# A minibinder against a Mesorhizobium tetratricopeptide repeat protein

The binder covers a patch of helices and loops on a tetratricopeptide repeat protein from an unclassified Mesorhizobium. Alanines and methionines form a hydrophobic floor, bordered by tryptophans and polar side chains.

Target sequence: MGWALWEKNDCEAALTAMRKMSRIPSGAHRMVAGIHACLGNQREAKEALAVSLKDSPGDSISQQRKQWEKNYTAPGTLERWIGHMRFAGLPE

Starting binder, 85 residues: SNLSSEERKEYRKPIFFLFFLTVREQGLSEEKGEKIYKVLKKYVEDEEFDSDKALKEILEILKDNDEDFLKFVRKLFKEFAELIQ

Predicted complex (target, then binder):
């Protein structure tokens, strides 16, 4: 199992849990966008990313790569994440 | 919360999976990610979820990370734990 997998089953379970929560923690809106991107829900992914960008207006693909390069060396996992962020509309 | 004990256990798993994914997106080493995931799984499935103890174990795993990252993890964990209390 190792490092967490972006499996469709996990993303569907995460979405179900998000819908049961009374609110989304402020630090989690980018992950909400990622969950929707995983499931192919582009409108919802874009909406969640827009909320995330209100709290982090300088966020970008390049900033995400910079953060990950510091802390993680598994490039396939990073490129999958970057793909979800690009799908949701995160600027370069 | 109005949730039964069994319902709280069922909501803990996906909610703390979201927490784990959110922390991982900040770039964890594979080793630290494995350790944190095991801590979350253990405490999420416990009859008496002790969120303070779980957080202490997570922060011990991350103790050599910078202080800004530890502050982020602490705040985020408490927000997620509040949602299942």
């Amino acid at each position: 199992m190792g490092w967490a997998l972006w499996e469709k089953n996990d993303c569907e379970a995460a979405l179900t849990a998000m819908r049961k929560m009374s609110r989304i923690p402020s630090g989690a809106h980018r992950m909400v966008a990622g969950i929707h991107a995983c499931l192919g829900n582009q409108r919802e992914a874009k909406e969640a990313l827009a909320v995330s960008l209100k709290d982090s207006p300088g966020d970008s693909i390049s900033q995400q790569r910079k953060q990950w390069e510091k802390n993680y060396t598994a490039p396939g996992t990073l490129e999958r994440w970057i793909g979800h962020m690009r799908f949701a509309g995160l600027p370069e | 919360s109005n949730l039964s004990s069994e319902e709280r256990k069922e909501y803990r798993k996906p909610i703390f999976f979201l927490f784990f994914l959110t922390v991982r997106e900040q770039g964890l080493s594979e080793e630290k990610g494995e350790k944190i995931y095991k801590v979350l799984k253990k405490y999420v499935e416990d009859e008496e979820f002790d969120s303070d103890k779980a957080l202490k174990e997570i922060l011990e795993i991350l103790k050599d990370n910078d202080e800004d990252f530890l502050k982020f993890v602490r705040k985020l964990f408490k927000e997620f734990a509040e949602l299942i209390q």

Binder helix 1 lies across target A14, A17, M18, M21 and M31, the following loop reaches target N71, and helix 4 covers the target segment from R23 to A28. All structures and binding outcomes here are computed rather than measured. Each variant is made from, and compared with, the best design so far, called the reference. Residues belong to the binder unless marked as the target's.

## F17Y, F20Y and Q26Y

Three tyrosines in helix 1, F17Y, F20Y and Q26Y, are predicted to boost binding. Y17 packs against target W3, while position 20 shifts from that tryptophan to target L5. Y26 trades a backbone hydrogen bond to target N71 for packing and hydrogen bonding with target R30, which suits a ring bearing a hydroxyl. Their contributions cannot be separated, and all three enter the reference.

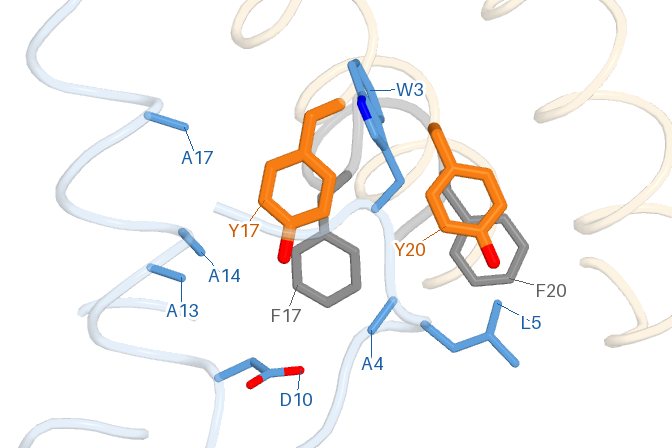
F17Y and F20Y near target W3, L5 and D10, with old side chains gray, new ones orange and target residues blue. Throughout, dashed lines are the polar contacts of just the one model drawn; the description keeps to bonds found in a majority of the models.

## L21R, E30H and E79R

L21R, E30H and E79R are predicted to diminish binding sharply, and the variant cannot be placed reliably. In the reference, L21 sits against target W6 and M31, E79 hydrogen bonds to target S26 and G27, and E30 is peripheral. Arginine probably suits neither the greasy site nor the role of hydrogen bond acceptor.

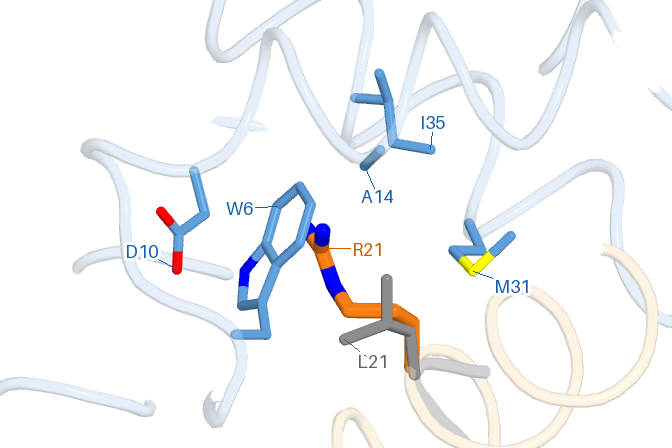
L21R, overlaid on the reference pose, near target W6, M31 and I35.

## L18N, E25H and L83M

With L18N, E25H and L83M, predicted binding diminishes and the docking becomes uncertain. L18 normally nestles among target A17, M18 and M21, where a polar amide would plausibly be costly to bury. Changes to E25, against target W81, and L83, against target R23 and P25, may also contribute.

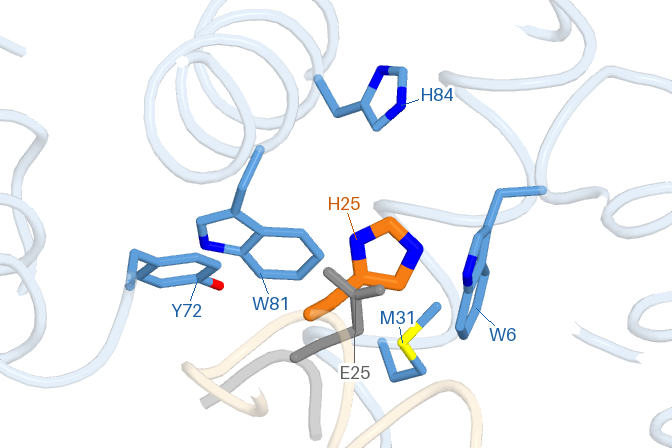
E25H beside target M31, Y72 and W81.

## F16N, S29L and F80L

F16N, S29L and F80L are expected to diminish binding greatly. No dependable complex emerges, but in the reference F16 meets target W3 and F80 covers target M21, P25 and A28. Losing these rings seems a likelier cause than replacing loop residue S29, which only grazes target N71.

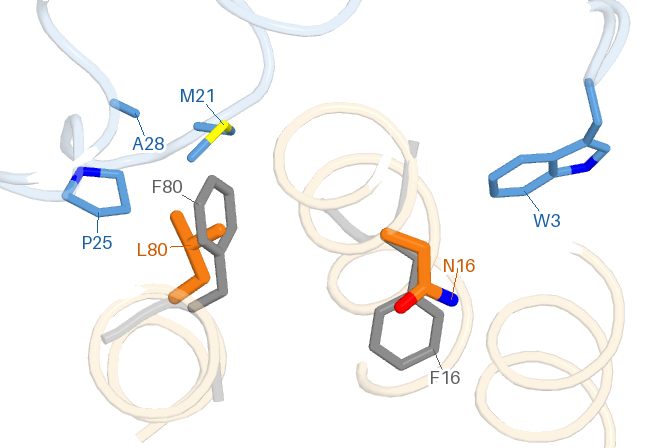
F80L and F16N, overlaid on the reference pose, with target W3, M21, P25 and A28.

## K75L, L76I and E79D

In helix 4, K75L, L76I and E79D are predicted to diminish binding severely, leaving no clear placement. K75 hardly engages the target, whereas L76 rests on target G27. Aspartate may be too short for the hydrogen bonds of E79, and branched isoleucine may fit poorly over the glycine.

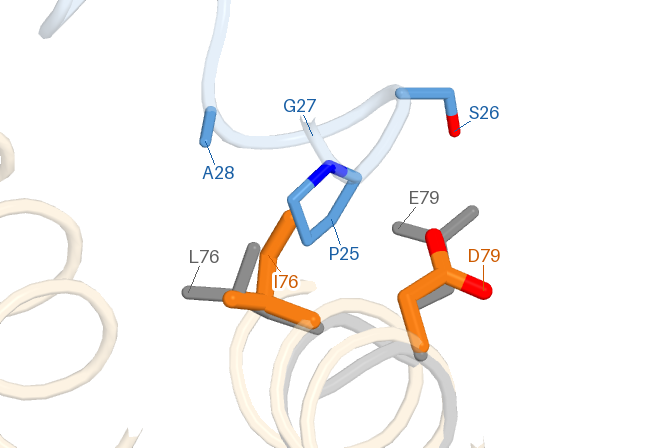
E79D and L76I, overlaid on the reference pose, along target P25 to A28.

## Y17F, E34K and F80M

Modelled binding diminishes with Y17F, E34K and F80M. The variant removes a hydroxyl from the ring beside target W3, reverses a helix 2 charge beside target L5, and replaces the ring over target P25 with a flexible chain. Without a trustworthy pose, the cause remains open.

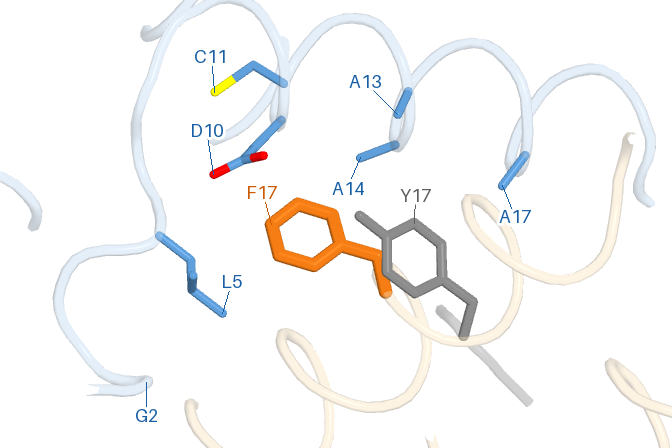
Y17F near target L5, D10, A13 and A14.

## T22L and K75S

The pair T22L and K75S is predicted to diminish binding, and its docking is unresolved. T22 in helix 1 contacts target M31, so a larger leucine might crowd the interface. K75 only brushes target S26, although serine could make helix 4 less stable.

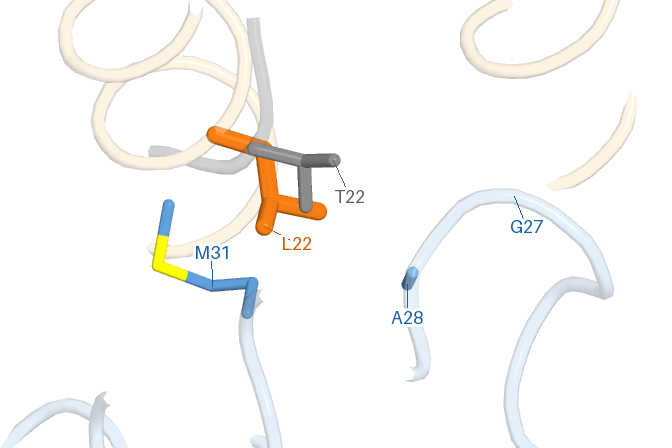
T22L beside target G27, A28 and M31.

## L21A, Y26L and L76F

Predicted binding diminishes steeply with L21A, Y26L and L76F, and no convincing pose remains. Alanine probably leaves a gap against target W6 and M31, while leucine cannot reproduce the tyrosine's side-chain hydrogen bond to target R30. Phenylalanine may also be too bulky over target G27.

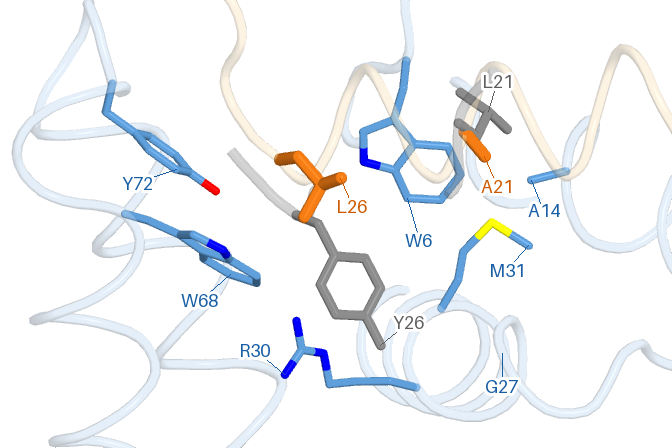
Y26L and L21A, overlaid on the reference pose, with target W6, R30 and M31.

## L18M and E25A

L18M and E25A, both in helix 1, are predicted to boost binding greatly. The methionine keeps the leucine's contacts with target A17, M18 and M21 and also reaches target I35. A25 stays against target W81, adds target M31, and makes backbone hydrogen bonds to target R30 and W68. Nearby, Y17 gains target M1 and A14.

A longer, flexible chain may fill the floor better, and removing glutamate may let the helix settle without burying a charge. Neither substitution is tested alone, and both join the reference.

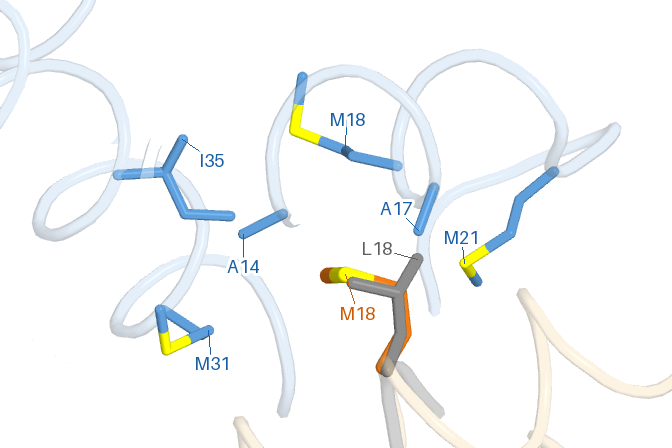
L18M among target A17, M18, M21 and I35.

## Y17A, A25G and G27V

Together, Y17A, A25G and G27V are predicted to diminish binding substantially. Position 17 exchanges target M1, A14 and A17 for target W3. G25 loses the alanine's hydrogen bonds and most of its packing, and V27 only skims target W68. A new contact between F72 and target G27 apparently cannot offset the thinner helix 1 interface.

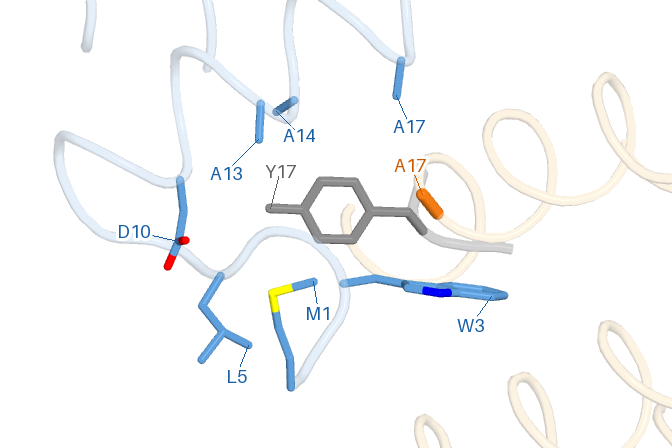
Y17A near target M1, W3, A14 and A17.

## L21I, E34V and L76Y

L21I, E34V and L76Y greatly diminish predicted binding and leave the placement uncertain. By now L21 fits among target L5, A14 and M31, where isoleucine's different branching may be awkward. E34 makes little contact, but valine could weaken helix 2, and tyrosine could crowd target G27.

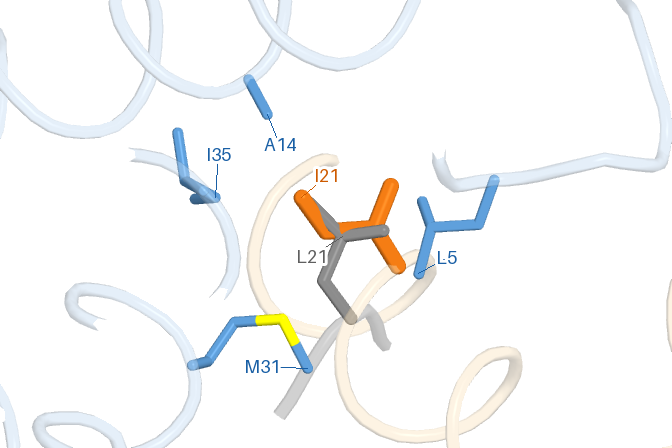
L21I among target L5, A14, M31 and I35.

## Y17F, Y26G and L76Q

The combination Y17F, Y26G and L76Q is predicted to diminish binding sharply. F17 still packs, against target A13 and A14, and Q76 even adds a hydrogen bond to the backbone of target G27. The clearest loss is at position 26, where tyrosine bonded to that backbone and lay against target R30 and Q67. Glycine makes only glancing contacts and may also loosen the helix end.

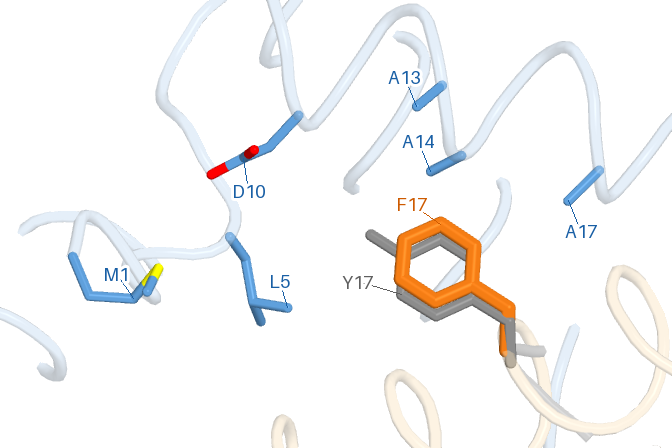
Y17F beside target M1, A13, A14 and A17.

## T22I, R24Y and E79Y

Computed binding diminishes severely with T22I, R24Y and E79Y, and the complex is poorly defined. Isoleucine adds bulk where T22 meets target A28, while R24 has only marginal contacts to lose. Tyrosine at 79 probably cannot reproduce the glutamate's hydrogen bonds to the side chain and backbone of target S26.

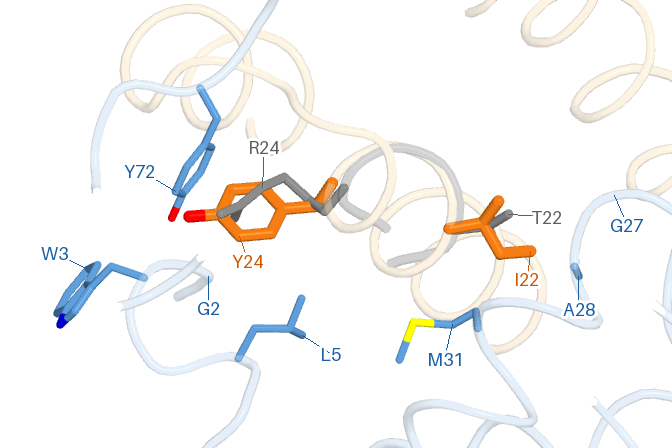
R24Y and T22I, overlaid on the reference pose, near target W3, A28 and Y72.

## K13E, S29P and F69M

K13E, S29P and F69M are predicted to boost binding. P29 packs against target N71, which serine only grazed, whereas E13 has no persistent contact and M69 very little. Elsewhere, D66 engages target Q67 and K70, and D68 forms a salt bridge with that lysine, although A25 and Y26 lose contacts with target R30.

Proline may stiffen the loop after helix 1, and M69 may help its acidic neighbours approach the target, but neither effect is isolated. All three substitutions pass into the reference.

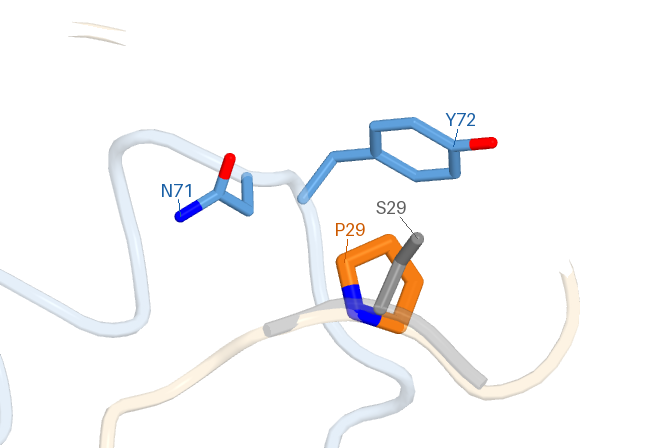
S29P beside target N71 and Y72.

## D66N and E79Q

Turning two acids into amides, D66N and E79Q, is predicted to diminish binding greatly, and the binder docks differently. N66 loses the hydrogen bond to target Q67 and the salt bridge to target K70. Q79 leaves target P25, S26 and G27 for target W68. Since side-chain size hardly changes, one or both carboxylates probably help set the orientation.

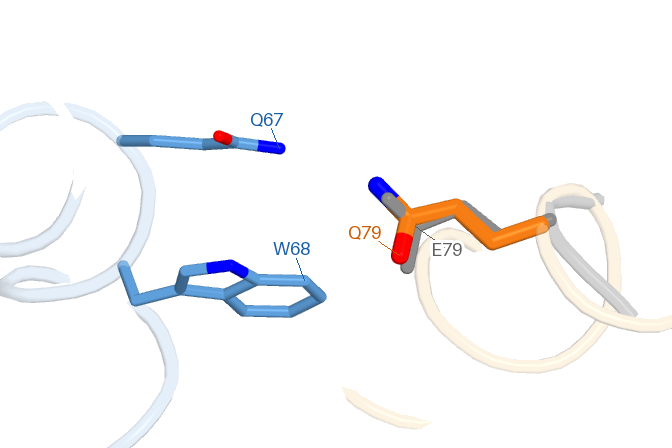
E79Q with target Q67 and W68, the reference binder overlaid on the variant's pose.

## G27W and E30L

G27W and E30L are expected to diminish binding substantially. Loop residue G27 makes backbone hydrogen bonds to target N71 and T73, which tryptophan loses. A25 also releases target W68, and Y26 and D66 lose contacts with target Q67. Position 30 has no lasting contact in either design, suggesting that the cause is the loop's need for a small, flexible residue.

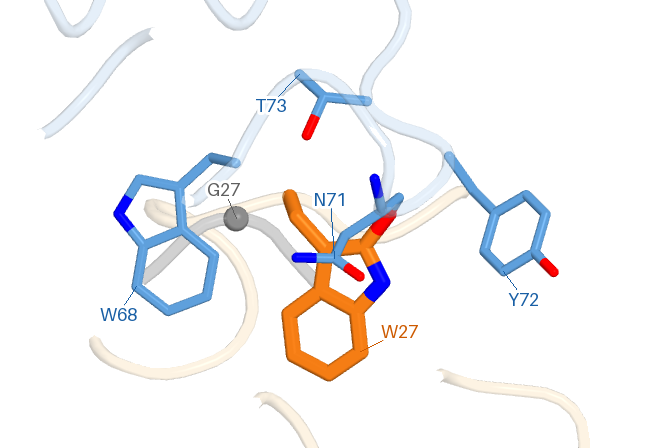
G27W near target W68, N71 and T73.

## E34D, D66V and L83N

With E34D, D66V and L83N, predicted binding diminishes steeply and no reliable arrangement appears. Valine cannot form a salt bridge with target K70, and asparagine is probably a poor replacement for leucine against target R23 and P25. Shortening E34, which touches target M1, may add to the loss.

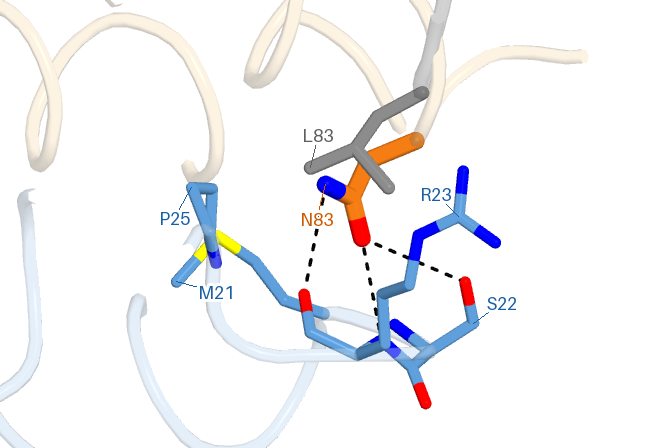
L83N beside target M21, R23 and P25.

## The final design

The best design carries K13E, F17Y, L18M, F20Y, E25A, Q26Y, S29P and F69M. It is predicted to bind far better than the starting binder, and its interface is modelled with confidence.

Final sequence: SNLSSEERKEYREPIFYMFYLTVRAYGLPEEKGEKIYKVLKKYVEDEEFDSDKALKEILEILKDNDEDMLKFVRKLFKEFAELIQ

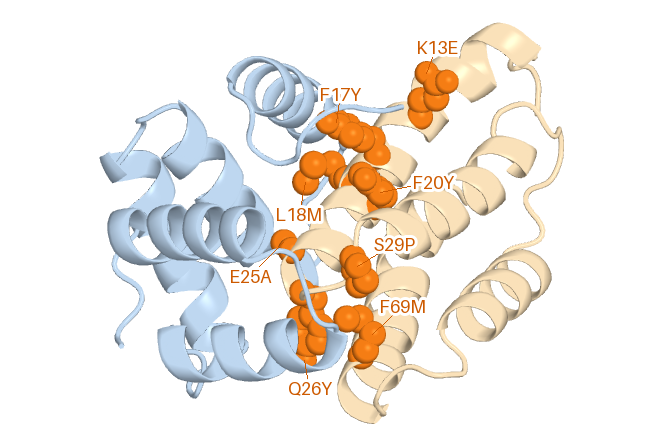
The whole final complex, with the target pale blue, the binder pale orange and side chains that differ from the start as orange spheres.

## What this target wants

Because substitutions come in groups, preferences at single positions are inferences. At the centre, the predictions favor a closely fitted hydrophobic face on helix 1: methionine at 18 reaching target I35, leucine at 21 and compact threonine at 22 against target M31, and alanine at 25 against target W81. Tyrosines at 17, 20 and 26 line its edges, and glycine at 27 and proline at 29 present the loop to target N71.

On helix 4 they favor leucine at 76 over target G27, with phenylalanine at 80 and leucine at 83 around target P25. Acids serve the polar rim: aspartates at 66 and 68 for target K70, glutamate at 79 for target S26 and G27, and glutamate at 82, never varied, for target R23.

The predictions argue against charges or amides on the hydrophobic floor, extra bulk at 22, 27 or 76, and stripping the rings from 17, 26 or 80. They also disfavor neutralizing D66 or replacing E79, even with aspartate or glutamine.